# Editing a minibinder against an HD domain-containing protein

The target is an HD domain-containing protein from Bacillota.

Target sequence: MERIDAIVRDPLFQECLAKTAEIEKEREFCKHDLQHFVDVARITYILILESGALWSFIKDNDLKGTREAKEVVYAAGILHDIGRWRQYETGEDHSAVGARYAGEIMERAGFTPNEIRIVTRAILEHREHGDQMTLLGELLHRADNLSRACHECSAQKKCYKFPTMETGNLVLIY

Starting minibinder: SRRIKAAIREVIKILEGSEEARKVGSNNRQQLLAAQASDDSGEAVIEVIEEAMDMLEYPIRKGALSPEIYERLQRILDALR

The two are predicted to dock like this:
């Protein structure tokens, strides 16, 4: 996936990773690093395939084919939390900042305006609780939680989210 | 319900209780105000409180906010679950 490689190598993407890593250096809870973003991307794509929704996703979003659909899903997962360091520092909504940065990065990586709109909308939605979420936004939110290995987390007892996490009881979900 | 609305008010009060909490928790406060107006479910409110605790972890660890804020928010979460 050459366009995904371009996203990962993008100077703005790397800056966002470095900023988050510095802020989270001594964080006791689960961190937001490249491996997390890759896991979220993989799980989101697995959920689309497992639900049988790949072809409806392509059709409903006017995507060219399966390759473009996979790259859009992976872009959403890779980019979904890149705005996080801004919320730590300024209180800005990290989904809104992340969507703006994702648009800039994806344009440089050669994504079309339609592909960018699909990803940026999903990033905006991944922390929302409304009835009008897109499939990608909904699955991105779910994949974010499913990517965490809470069953082996050393911070379980202190973690505010542990009681609600499926991965607290199940070792291998995805 | 009354418990959910009381929890929303208490969390908003915590997030407004200092300049740092108000800054870092600004988005979460807006989400809670919207939830209050729309009579949202307890599950949605729990997720917003969890996100606020996530965002406040850094300023607490930096010493810009008291760890007591985390304990207060945890008690509110426990009461809602």
């Amino acid at each position: 996936m050459e366009r995904i490689d371009a996203i990962v190598r993008d100077p703005l993407f790397q800056e966002c990773l470095a900023k988050t890593a510095e802020i989270e250096k001594e964080r006791e809870f689960c961190k937001h690093d490249l491996q997390h973003f890759v896991d979220v991307a993989r799980i989101t794509y697995i959920l689309i395939l497992e639900s049988g929704a790949l072809w409806s996703f392509i059709k409903d979003n006017d995507l060219k084919g399966t390759r473009e659909a996979k790259e859009v899903v992976y872009a959403a997962g890779i980019l979904h939390d890149i705005g996080r360091w801004r919320q730590y520092e300024t209180g800005e909504d990290h989904s809104a900042v992340g969507a703006r940065y994702a648009g800039e990065i994806m344009e440089r990586a050669g994504f079309t305006p339609n592909e960018i709109r699909i990803v940026t909308r999903a990033i905006l939605e991944h922390r929302e609780h409304g009835d009008q979420m897109t499939l990608l936004g909904e699955l991105l939110h779910r994949a974010d939680n499913l990517s965490r290995a809470c069953h082996e987390c050393s911070a379980q007892k202190k973690c505010y989210k542990f009681p609600t996490m499926e991965t607290g009881n199940l070792v291998l979900i995805y | 319900s009354r418990r959910i609305k009381a929890a929303i008010r208490e969390v908003i009060k915590i997030l407004e209780g200092s300049e740092e909490a108000r800054k870092v928790g600004s988005n979460n406060r807006q989400q809670l105000l919207a939830a209050q107006a729309s009579d949202d479910s307890g599950e949605a409110v729990i997720e917003v409180i969890e996100e606020a605790m996530d965002m406040l972890e850094y300023p607490i660890r930096k010493g810009a906010l008291s760890p007591e804020i985390y304990e207060r928010l945890q008690r509110i979460l426990d009461a809602l679950r």

Every structure and effect on binding here is a model's prediction, presumably a reasonable guess, but never a measurement.

## A binder loop and the target's Y160 region

The first step is D40A, in a binder loop where the aspartate has no lasting contact with the target. The modelled interface is essentially unchanged. Alanine makes no steady contact either, and the starting sequence remains the working design.

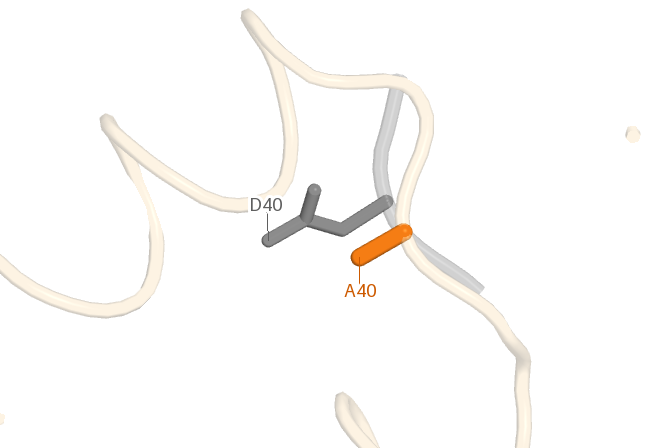
D40A, with no target residue near enough to draw; close-ups show the old side chain in gray, the new in orange and target residues in blue. Throughout, dashed lines are the polar contacts of just the one model drawn; the text goes by what most predictions agree on, which may be fewer bonds.

Q74M changes a glutamine in the binder's fourth helix that only grazes target Y160. The edit is predicted to tighten binding and joins the working design. Methionine settles against Y160, probably because its flexible, nonpolar chain suits an aromatic ring. Hydrogen bonds also appear from binder Y70 to the target's Y160 backbone, and from the binder's V24 backbone to target Q87.

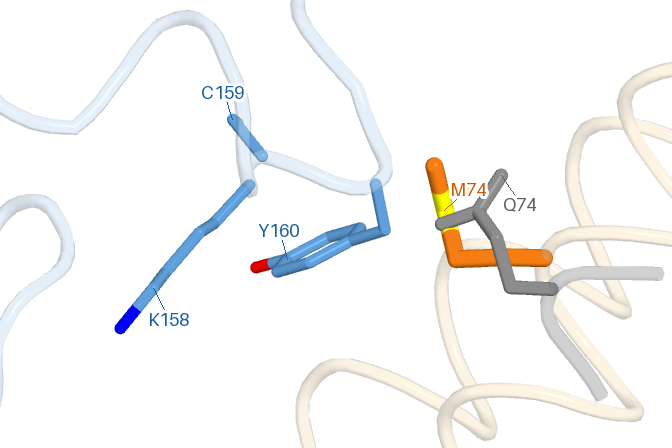
Q74M beside target K158, C159 and Y160.

In the binder's third helix, E50Y replaces a glutamate that lies against target Y160 and K161 and hydrogen-bonds to T164. The modelled interface deteriorates, so glutamate stays. Tyrosine still touches Y160 and K161, but the hydrogen bond goes, as does binder R81's contact with T164. The ring seems a poor substitute for that polar link.

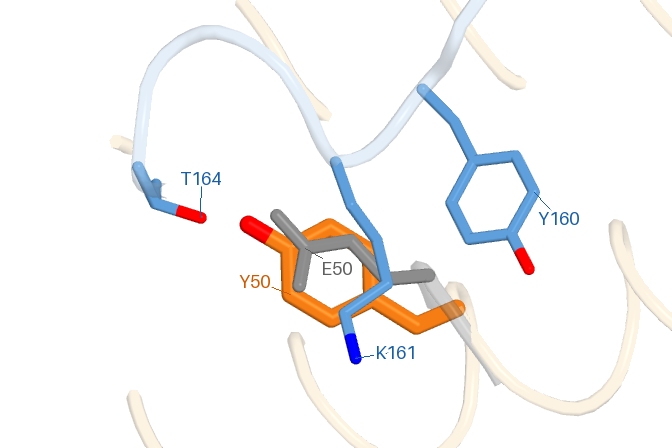
E50Y with target Y160, K161 and T164.

## The target loop around R27

Next comes R61Y, also in the third helix. The arginine hydrogen-bonds to the backbone of target I23 and rests along E26 and R27. This edit is predicted to be very harmful and is dropped. The model can no longer place the binder reliably, so there are no new contacts to read. Arginine's reach and positive charge may suit this acidic stretch of the target.

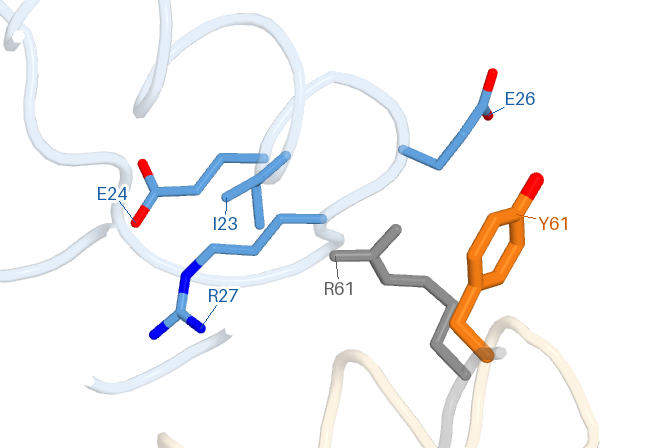
R61Y near target I23, E24, E26 and R27.

E57A trims a binder glutamate that forms a salt bridge with target R27 and touches F29. Predicted binding is much weaker, and E57 is kept. Again the binder's placement becomes uncertain. Alanine has neither the charge to pair with R27 nor much surface to offer the loop, and both losses may matter.

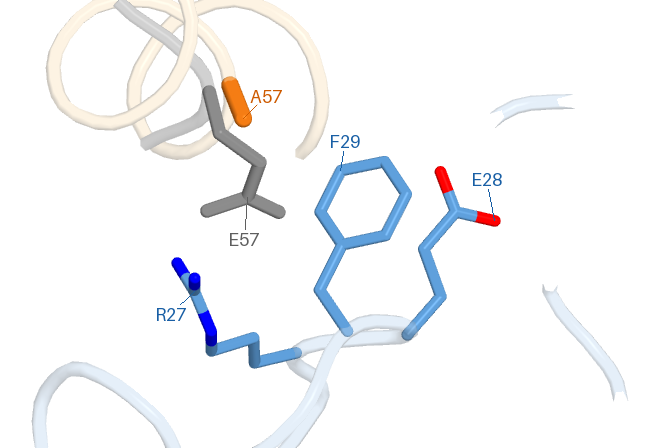
E57A with target R27, E28 and F29.

## The patch around Q87 and R127

M55F puts a ring in the binder's third helix, where methionine leans on target Q87 and Y88. The modelled interface improves greatly, and the working design takes up the edit. Phenylalanine keeps those neighbors and adds R84 and H94, suggesting that a broad, flat side chain fills the space better.

Other contacts shift too. Binder S26 gains a hydrogen bond to the target's G91 backbone, and the binder's D54 backbone gains one to target R27. Those from binder V24 to target Q87 and from binder Q31 to the target's R127 backbone disappear.

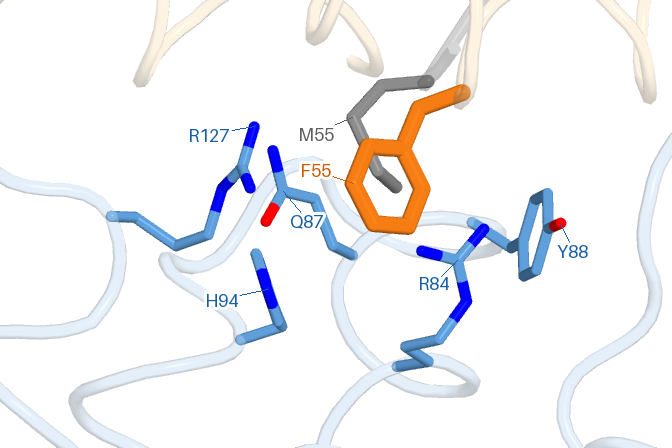
M55F among target R84, Q87, Y88, H94 and R127.

One helical turn away, E51F replaces a glutamate that hydrogen-bonds to target Q87 and forms a salt bridge with R127. This version is predicted to bind far more weakly and is set aside. The ring touches R127 and H141 but can make neither polar bond. Binder E57 also loses its salt bridge and sits near the like-charged target E28, which probably adds to the cost.

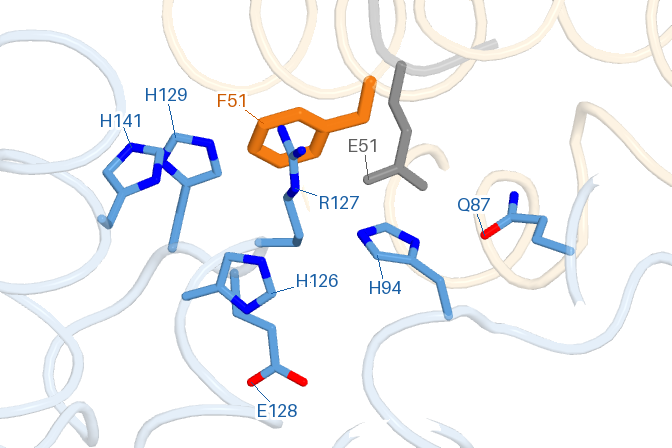
E51F with target residues including Q87, R127 and H141.

## Near P163, G91 and H129

R81W changes the binder's last residue, which hydrogen-bonds to the backbone of target Y160 and touches P163. The edit is predicted to be harmful, so arginine remains. Tryptophan spreads over Y160, P163 and T164, but that surface apparently fails to repay the lost hydrogen bond.

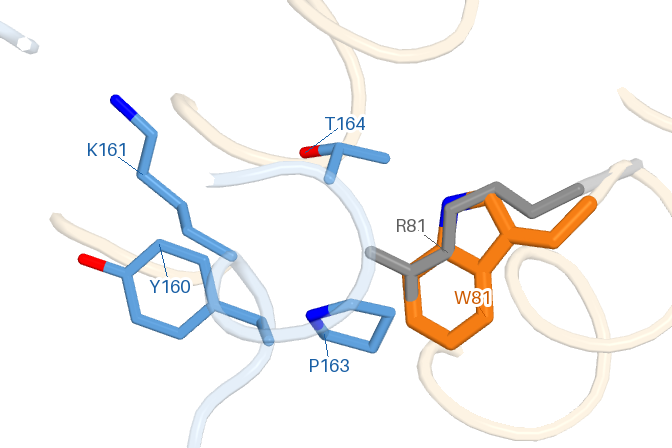
R81W beside target Y160, K161, P163 and T164.

In the binder's second helix, V24L enlarges a valine that just brushes target Q87, Y88 and G91. The modelled interface gets worse, and valine stays. Leucine meets Y88, its backbone hydrogen-bonds to Q87, and binder M74 reaches target C159. However, binder S26 and R61 lose their hydrogen bonds to the target backbone, so leucine's shape may nudge the binder out of position.

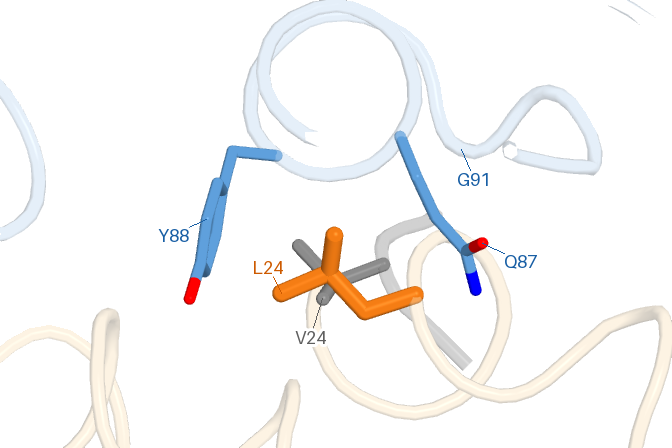
V24L with target Q87, Y88 and G91.

A44H swaps a third-helix alanine that sits against target H129. It is predicted to be harmless but brings no gain, so it is not carried forward. Histidine touches the same residue, suggesting spare room but little more to grip.

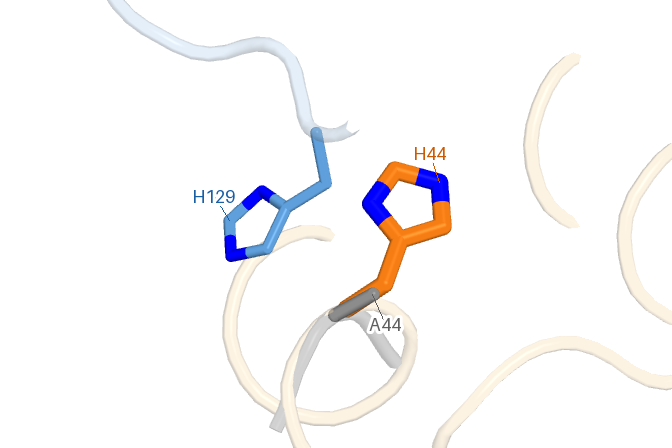
A44H next to target H129.

V24I revisits the binder valine that skims target Q87, Y88 and G91. Predicted binding holds about steady, and the working design stays as it is. Isoleucine also grazes E89 and T90, with no firm contact. It branches close to the backbone, as valine does, which may explain why it is tolerated better than leucine.

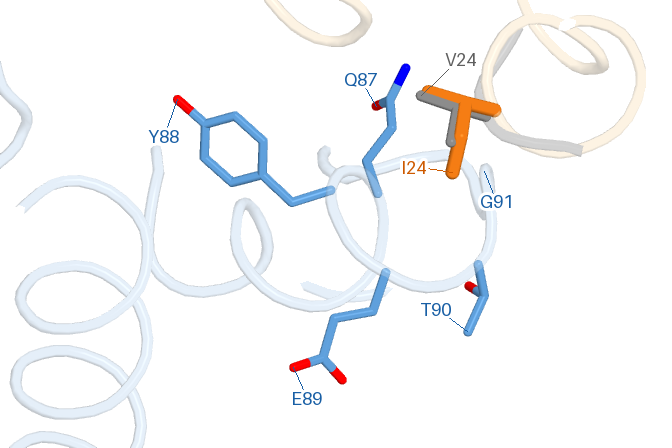
V24I along target residues Q87 to G91.

## Along the binder's third helix

E50D shortens the glutamate that touches target Y160 and K161 and hydrogen-bonds to T164. The design is predicted to bind more weakly, and the edit is dropped. Aspartate reaches only Y160, and binder E47 loses a hydrogen bond to target H141. Charge alone seems insufficient without glutamate's length.

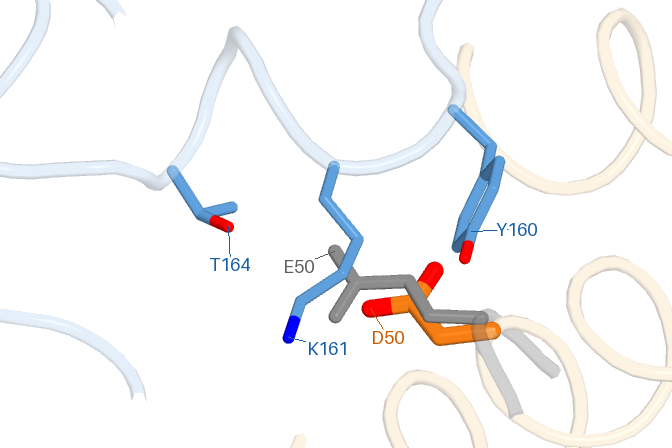
E50D with target Y160, K161 and T164.

With F55L, leucine replaces the ring nestled among target R84, Q87, Y88 and H94. The modelled interface deteriorates sharply, so phenylalanine stays. Leucine retains only Q87. The binder's V24 backbone regains its bond to Q87, but its D54 backbone loses the one to target R27. As with methionine, a nonpolar chain appears to cover this patch less well than a ring.

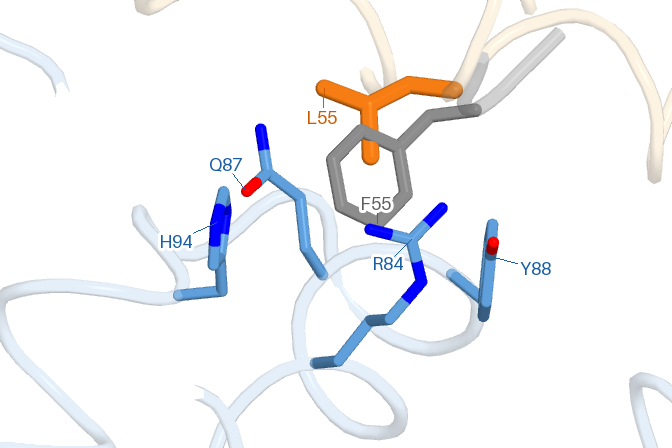
F55L among target R84, Q87, Y88 and H94.

E57F tries a ring in place of the glutamate that pairs with target R27 and touches F29. The prediction is for weaker binding, and E57 is retained. Phenylalanine lies against R27 without a salt bridge, while binder E47 and R61 lose hydrogen bonds to target H141 and I23, respectively. Together with the alanine result, this suggests that bulk only partly makes up for the charge.

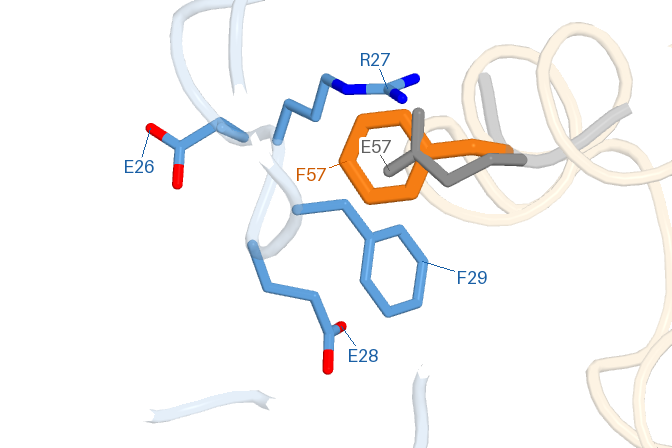
E57F beside target E26, R27, E28 and F29.

Y58L replaces a binder tyrosine resting on target I23 and Y88. It is predicted to be harmful and is left out. Leucine keeps both contacts and adds E26 and R27, and binder E57 and R61 find new hydrogen bonds to that loop's backbone. Yet E57 trades its salt bridge for a spot near the acidic target E28, and binder E50 lets go of target K161 and T164. The tyrosine may help keep these neighbors aligned.

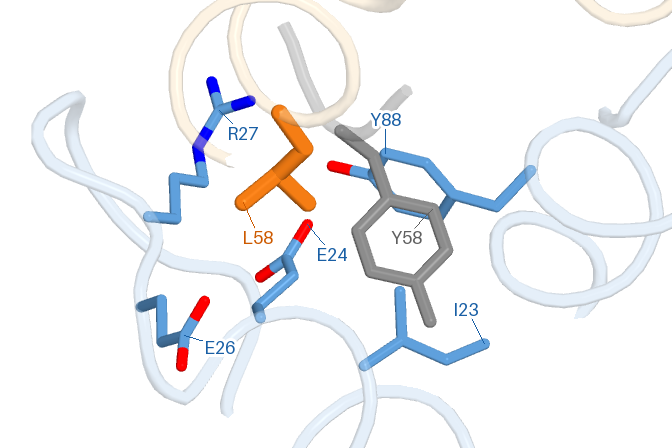
Y58L with target I23, E24, E26, R27 and Y88.

E50L offers a nonpolar side chain where glutamate meets target Y160, K161 and T164. The modelled interface worsens, leaving the working design unchanged. Leucine touches Y160 and K161, but binder E47 loses its hydrogen bonds to target H129 and H141. Tyrosine, aspartate and leucine all miss the hydrogen bond to T164, making that a likely shared cause.

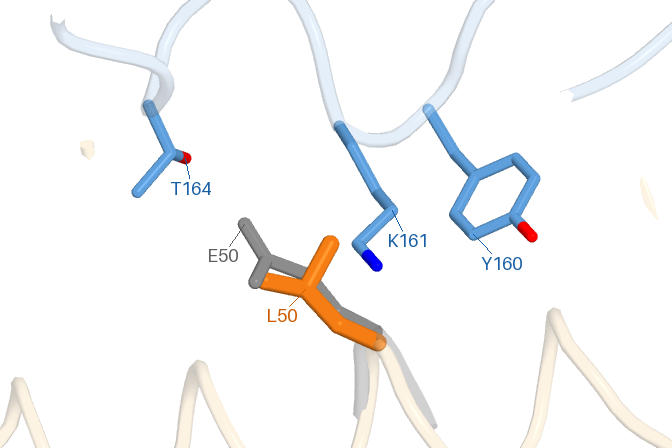
E50L near target Y160, K161 and T164.

D54F replaces an aspartate that forms salt bridges with target R27 and R84, touches and hydrogen-bonds to Y160, and bonds to R27 through its backbone. Predicted binding falls steeply, and aspartate stays. The ring contacts R27, H32, R84, Y88 and Y160, but all those polar bonds vanish. Elsewhere, binder Q31 gains a hydrogen bond to target R127 and binder K23 leaves target T90. Removing the arginines' negative partner is probably the main cost.

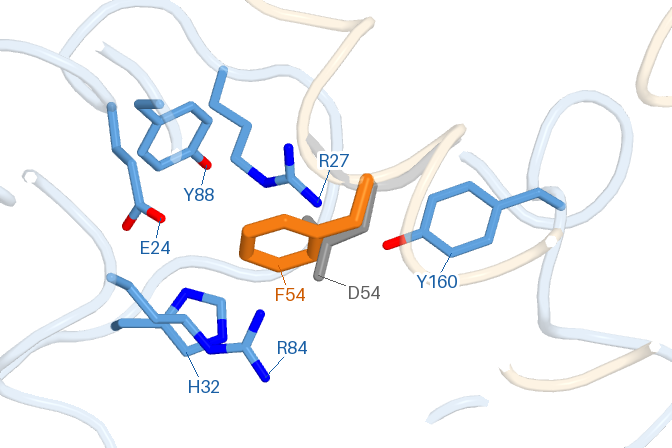
D54F among target residues including R27, H32, R84, Y88 and Y160.

## What this target wants

The best design carries Q74M and M55F, and is predicted to bind far more tightly than the starting one.

Final minibinder: SRRIKAAIREVIKILEGSEEARKVGSNNRQQLLAAQASDDSGEAVIEVIEEAMDFLEYPIRKGALSPEIYERLMRILDALR

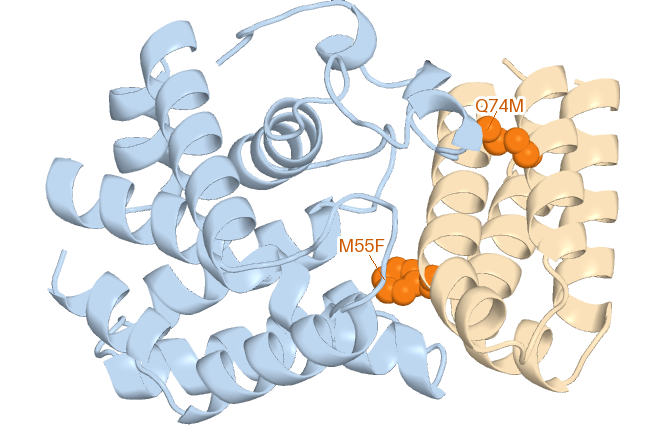
The final complex, with the target in pale blue, the binder in pale orange and the changed side chains as orange spheres.

The predictions favor an interface carried mainly by the binder's third helix. Its acids E51, D54 and E57 pair with the target's arginines R27, R84 and R127, while binder E50 appears to need both length and a polar tip to reach target T164. Binder R61 and R81 are best left as arginines that bond to the target backbone.

The modelled gains come from better packing where the binder has no salt bridge to give up: phenylalanine at position 55 against target R84, Q87, Y88 and H94, and methionine at 74 against target Y160. Binder position 58 prefers tyrosine to leucine, 24 accepts valine or isoleucine over leucine, and 40 and 44 tolerate the edits tried. Above all, the predictions argue against trading a salt bridge or hydrogen bond for a bulky hydrophobic side chain, even one that touches more of the target.